Substitutions in a nanobody against a Bacillales glutaredoxin

The starting design is a nanobody that lies across a largely helical face of its target, a glutaredoxin from Bacillales.

Target: MQQVVFYTREKCQLCEDAKQILNLLQDDYLFEVVEKDIESSDEWTEKYGLMIPVIEIDGEIVQYGQIDPFTVSKRLQQKS

Starting nanobody: EVQLVESGGGLVQAGGSLRLSCVASGITLDNFLVAWYRQPPGNERDWVATILRSTPFAADSVKGRFTVSRDNAKNTLYLQMNSLEPEDTATYYCWDFENQIWGQGTLVTVSS

Folding the sequences together gives this model.
């Protein structure tokens, strides 16, 4: 099953928007959302703290900050 | 046959409004994901706005000014463009995700 890694934190409006987008896409695509709360890791906070939310698929950052459903869906469509 | 046809483009002064239409024929517009893109003169095609099922999303550059909607009974996707700026000058295309097809485009020119 395809995994979509979602770096996020609490009290983040852009993160809530991105989560809504991922939930709606799951209605039509089979993938698992792996949420990673950056506040639980100093490493993730340092690496992603100014970028969140971050969408990563197959080790590649697809989008960050402002997430649009078209770009994410196109990337999901490209996987084998 | 199967095609998407955009219309409603034209010349408008900055601060003005236009409503673009995209009518599908030979197919039903995808109920999952349809989008508007635009290509400014001499530049690449950029994402403008999307409806994902019934929820609209828009690029930061047009958020609050452009509204995407659709009328399933008319098999039509709309883009309401308000507070137009010269930087909005582009050929606007609709795209249907399910069928992977583009329309021919409709030109919007915003003069200052």
């Amino acid at each position: 099953m395809q995994q979509v890694v979602f770096y996020t934190r609490e009290k983040c409006q852009l993160c809530e928007d991105a989560k809504q987008i991922l939930n709606l896409l799951q209605d039509d695509y089979l993938f698992e959302v792996v949420e990673k709360d950056i506040e639980s890791s100093d490493e993730w906070t340092e690496k992603y703290g100014l970028m969140i939310p971050v969408i990563e698929i197959d080790g590649e950052i697809v989008q960050y900050g402002q997430i649009d459903p078209f770009t994410v869906s196109k990337r999901l469509q490209q996987k084998s | 046959e199967v095609q998407l046809v955009e219309s409603g483009g034209g010349l408008v002064q900055a601060g003005g409004s236009l409503r673009l239409s995209c009518v599908a024929s030979g197919i039903t517009l995808d109920n999952f994901l349809v989008a508007w893109y635009r290509q400014p003169p001499g530049n690449e095609r950029d994402w403008v706005a999307t409806i994902l099922r019934s929820t609209p999303f828009a690029a930061d550059s047009v958020k609050g000014r452009f509204t995407v909607s659709r009328d399933n009974a008319k098999n039509t996707l709309y883009l309401q463009m308000n507070s137009l700026e010269p930087e909005d000058t582009a050929t606007y295309y609709c795209w249907d995700f399910e069928n992977q097809i583009w329309g021919q485009g409709t030109l919007v020119t915003v003069s200052s």

Numbering runs sequentially along each chain, not by an antibody scheme. The binder's CDR2 covers the target's I21, L24, L25 and P69, with a salt bridge from binder R53 to target D28. Residues from CDR1, CDR3 and the framework surround the target's F70. Nothing here was measured: all structures and effects on binding are a model's predictions.

1. The binder's L33 (CDR1) and W95 (CDR3) rest against the target's F70, while A59 (CDR2) has no lasting contact. Do you think L33M, A59H and W95F together push predicted affinity up or down? Up, and this becomes the working design. M33 reaches the target's P69 as well as F70, F95 stays on F70, and H59 hydrogen-bonds to the target's Q66. Elsewhere, binder K63 gains a salt bridge to target D17, though a few packing contacts disappear. The longer side chains at 33 and 59 may help, but the credit is shared.

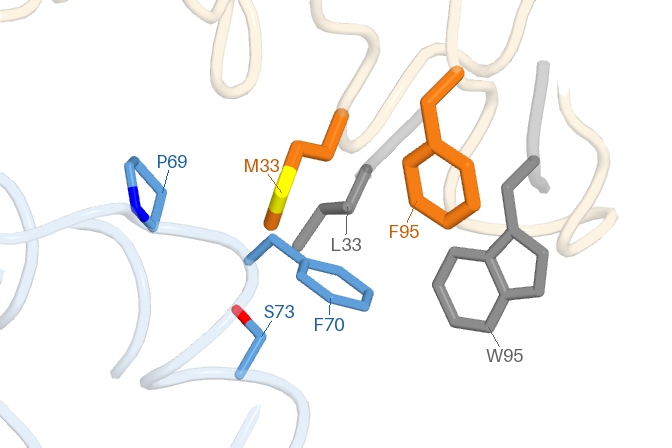
L33M and W95F beside the target's P69, F70 and S73, with old side chains gray, new ones orange and target residues blue. The close-ups each come from a single predicted structure, whose polar contacts are dashed; the text counts only contacts that most of the models share.

2. The binder's T55 (CDR2) touches the target's L24, H59 bonds to Q66, and Q100 (CDR3) just grazes F70. True or false: T55Y, H59S and Q100Y would cost the binder some binding. True, much of the predicted binding is lost. The model cannot place the variant reliably. Tyrosine may crowd L24, or serine may fall short of Q66.

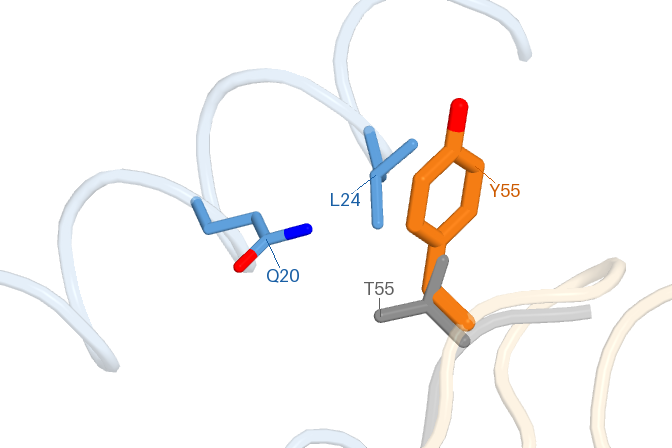
T55Y beside the target's Q20 and L24.

3. The binder's F57 (CDR2) lies over the target's Q20, I21 and L24, F97 (CDR3) meets F70, S73 and Q77, and Q100 brushes F70. Would the F57M, F97Y, Q100K variant bind less well than the working design? Yes, far less well in the prediction. No dependable complex emerges. Altering both phenylalanines may loosen two separate patches at once.

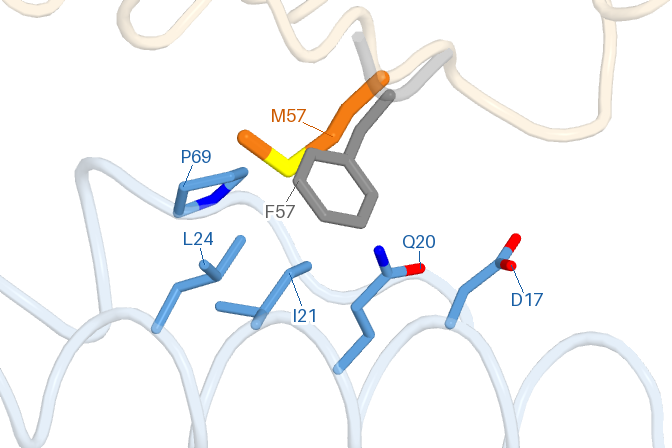
F57M, overlaid on the earlier design's pose, with the target's D17, Q20, I21, L24 and P69.

4. The binder's F32 (CDR1) sits against the target's L25 and D28, H59 against Q66, and F95 against F70. How would F32L, H59Y and F95H change the interaction? They are predicted to weaken it greatly. The binder's position becomes uncertain, leaving no contacts to interpret, and this trial cannot single out a cause.

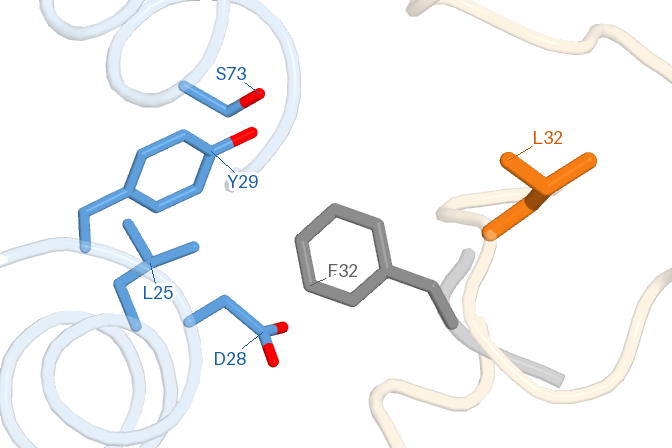
F32L beside the target's L25, D28, Y29 and S73.

5. In CDR2, the binder's R53 pairs with the target's D28, and T55 touches L24. True or false: R53D with T55I makes a weaker binder. True, it is computed to be much weaker. The model finds no convincing arrangement. Replacing a salt bridge with two facing negative charges is a plausible cause, although isoleucine may contribute.

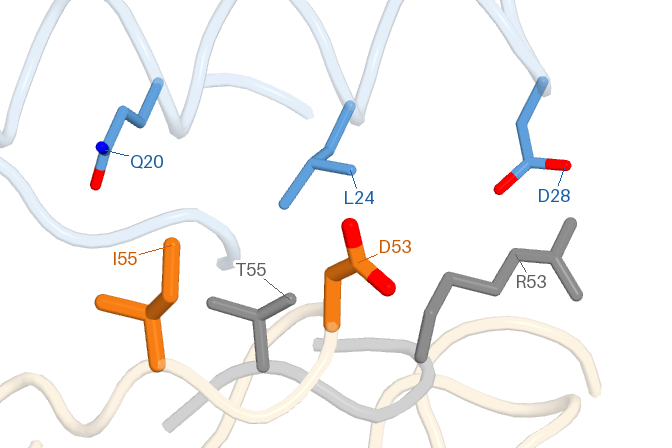
T55I and R53D beside the target's Q20, L24 and D28.

6. The binder's H59 hydrogen-bonds to the target's Q66, and F97 lies along F70, S73 and Q77. Which way would you expect H59Q with F97H to move affinity? Down, and steeply, by the prediction. Q59 hardly reaches Q66. H97 keeps F70 and forms a hydrogen bond to S73, but loses Q77. The new bond apparently cannot repay the packing and the bond given up.

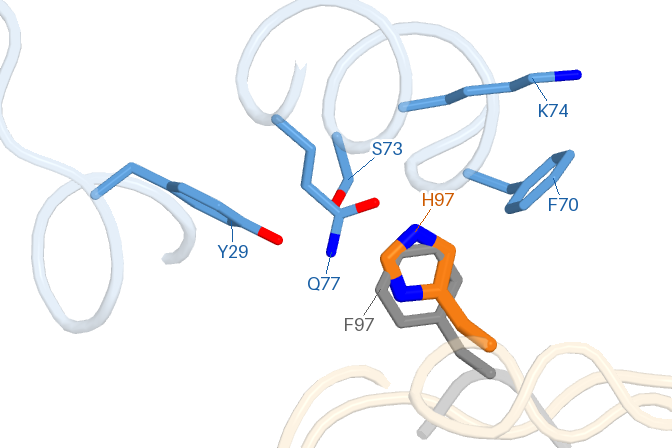
F97H among the target's Y29, F70, S73, K74 and Q77.

7. The binder's F57 covers the target's Q20, I21 and L24, and H59 meets Q66. True or false: F57V with H59Y would sacrifice some binding. True, the predicted loss is large. The variant has no trustworthy placement. Valine may be too short to cover the helix surface, though the tyrosine could also be responsible.

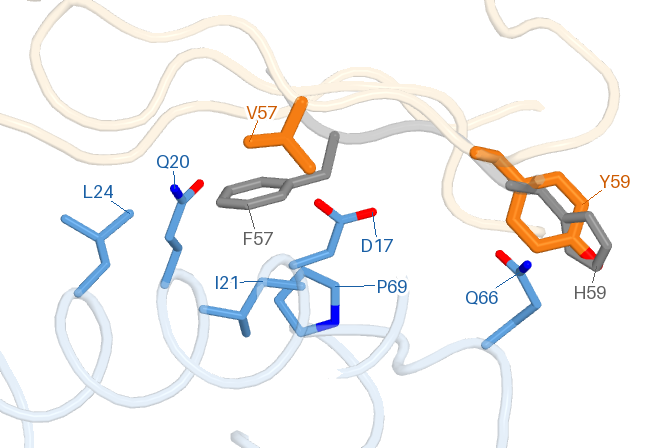
F57V and H59Y with the target's D17, Q20, I21, L24, Q66 and P69.

8. The binder's F32 and R53 both contact the target's D28, and F32 also touches L25. Would the F32L, R53F variant bind less well than the working design? Yes, far less well as modelled. How it would sit is unclear. Phenylalanine cannot supply the salt bridge, and leucine offers less surface, so either could matter.

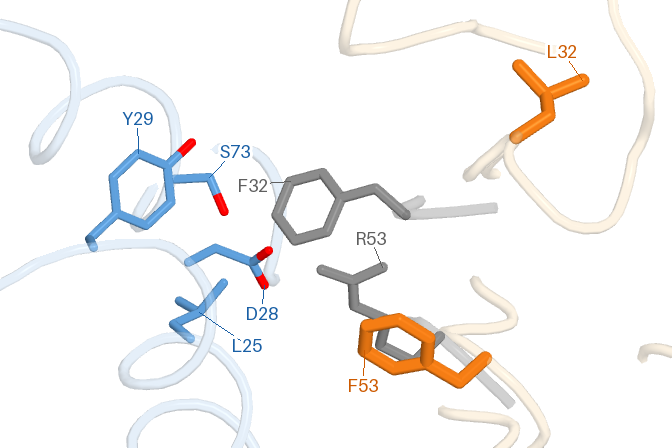
F32L and R53F, overlaid on the earlier design's pose, with the target's L25, D28, Y29 and S73.

9. The binder's M33 spans the target's P69 and F70, while F57 rests on Q20, I21 and L24. How would M33L with F57M change the interaction? The model expects a much weaker one. It settles on no reliable complex. Leucine at 33 was compatible with the starting interface, so suspicion leans toward F57M.

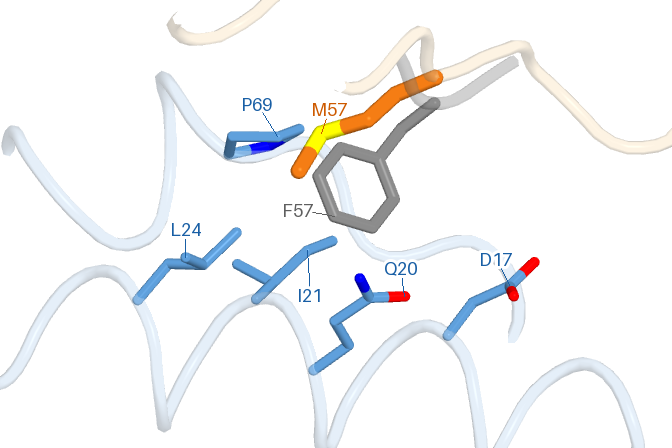
F57M, overlaid on the earlier design's pose, near the target's D17, Q20, I21, L24 and P69.

10. The binder's F32 leans on the target's L25 and D28. True or false: F32L alone makes a weaker binder. True, predicted binding becomes far weaker. Again the placement is uncertain. Leucine is also hydrophobic, so the ring's size or flatness probably matters. This substitution could explain trials 4 and 8 by itself, leaving its companions there unjudged.

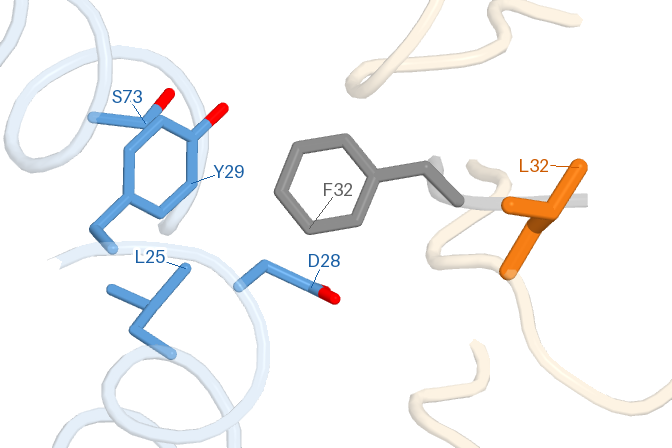
F32L with the target's L25, D28, Y29 and S73.

11. The binder's F57 lies against the target's Q20, I21 and L24. Would you say F57K alone raises or lowers affinity? It sharply lowers the predicted affinity. No credible binding geometry results. Lysine removes the ring and brings a charge to the nonpolar I21 and L24, which probably suits them poorly.

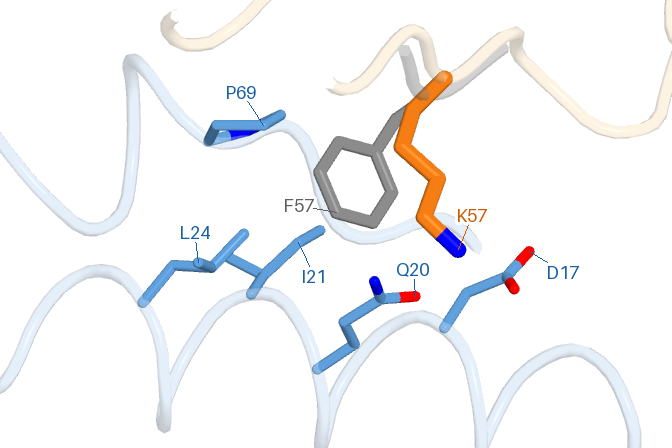
F57K, overlaid on the earlier design's pose, with the target's D17, Q20, I21, L24 and P69.

12. True or false: F57W, which enlarges the binder's ring over the target's Q20, I21 and L24, would cost some binding. True, the computed loss is severe. The model cannot dock the variant with confidence. Being aromatic is evidently not enough, and tryptophan may be too bulky for the space.

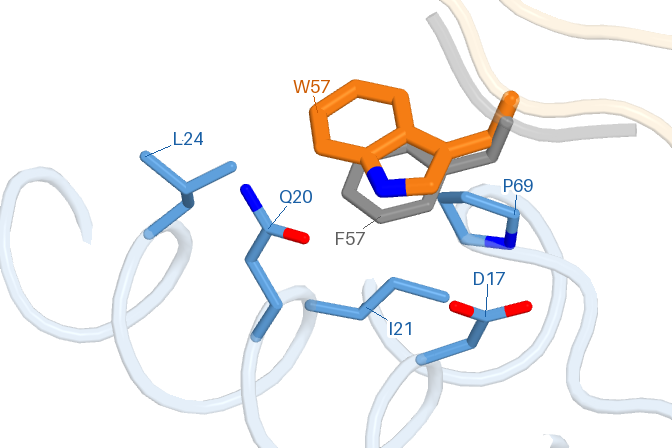
F57W, overlaid on the earlier design's pose, with the target's D17, Q20, I21, L24 and P69.

13. F57Y adds only a hydroxyl to that binder ring, beside the target's Q20, I21 and L24. Would this variant bind less well than the working design? Yes, it is predicted to bind far less well. Its position is also unresolved. Taken together, the replacements at 57 suggest a snug site that needs phenylalanine's shape and lack of polarity.

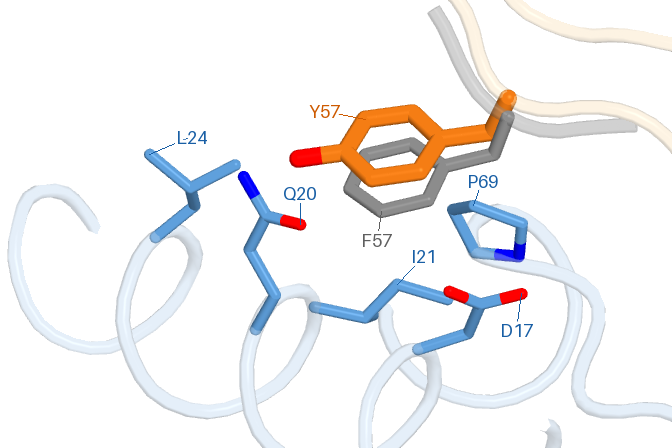
F57Y, overlaid on the earlier design's pose, with the target's D17, Q20, I21, L24 and P69.

14. The binder's T55 touches the target's L24, while E98 (CDR3) has no persistent contact. How would T55V with E98G change the interaction? They are predicted to strengthen it greatly, and this becomes the working design. V55 stays on L24, and G98 remains without a steady partner. The binder's W47 gains the target's I67, while H59 loses its hydrogen bond to Q66. These contacts hardly explain so large a gain. Valine swaps a hydroxyl for a methyl, which should suit leucine, and glycine removes a charge and may relax the loop, but neither is tested alone.

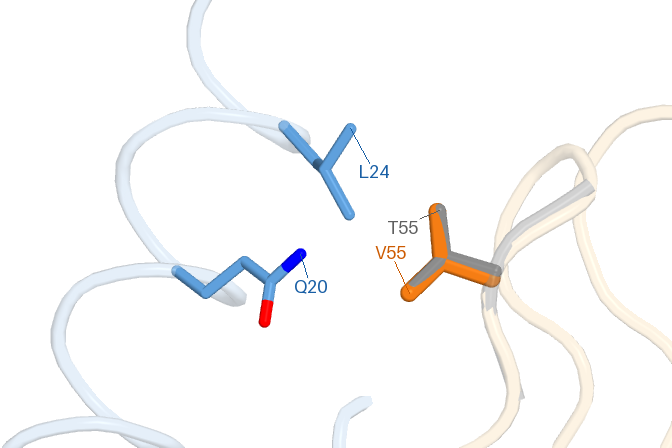
T55V beside the target's Q20 and L24.

15. In CDR2, the binder's T50 touches the target's P69, L52 meets I21, L24 and L25, and F57 now spans D17, Q20, I21 and L24. True or false: T50R, L52Y and F57I make a weaker binder. True, far weaker by the prediction. No secure placement is found. Arginine and tyrosine may overfill this nonpolar area, and losing F57 could be enough by itself.

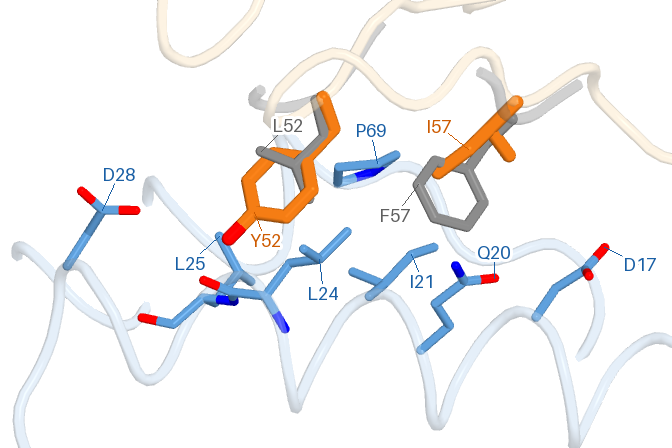
L52Y and F57I, overlaid on the earlier design's pose, with the target's D17, Q20, I21, L24, L25, D28 and P69.

16. The binder's F95 rests against the target's F70. In your view, does F95N push affinity up or down? Up, the model predicts, and the substitution is kept. N95 still touches F70, and the binder's W102 now joins it there. Binder F97 adds target K74, and L52 adds P69. A smaller side chain may let its neighbours close in around the target's ring.

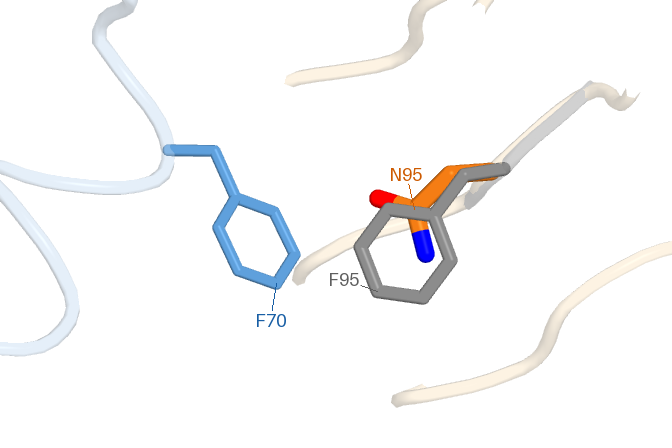
F95N beside the target's F70.

The best design overall comes from trial 16 and carries L33M, T55V, A59H, W95N and E98G. Its interface is modelled with confidence, and it is predicted to bind far better than the starting design.

Final nanobody: EVQLVESGGGLVQAGGSLRLSCVASGITLDNFMVAWYRQPPGNERDWVATILRSVPFAHDSVKGRFTVSRDNAKNTLYLQMNSLEPEDTATYYCNDFGNQIWGQGTLVTVSS

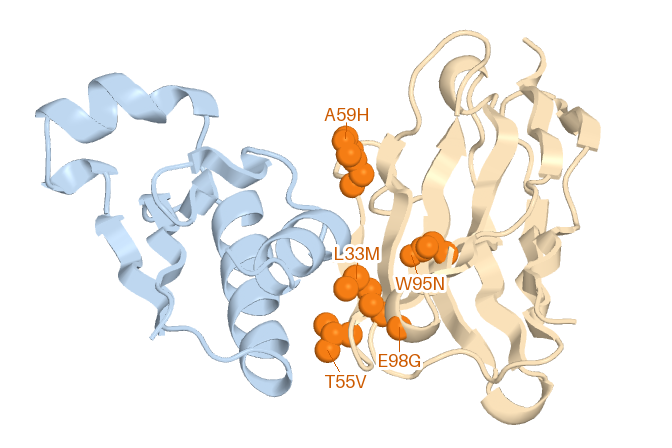
The final complex, with the target pale blue, the binder pale orange and side chains that differ from the start as orange spheres.

The predictions favor a close-fitting nonpolar cover for the target's I21, L24 and L25. The clearest preferences are for phenylalanine at binder positions 32 and 57, with L52 and V55 completing the patch. Around the target's P69 and F70, the best design uses M33, Y37, W47, T50, F97 and W102, and position 95 does better with small asparagine than with phenylalanine.

At the edges, it keeps positive R53 and K63 opposite the target's D28 and D17, with H59 and D60 against Q66. Their individual worth is untested, as is that of G98. The predictions argue against leucine at 32 and against added charge, bulk or a hydroxyl at 57. More tentatively, they discourage removing the positive charge at 53 or exchanging the packing of F97 for a polar contact.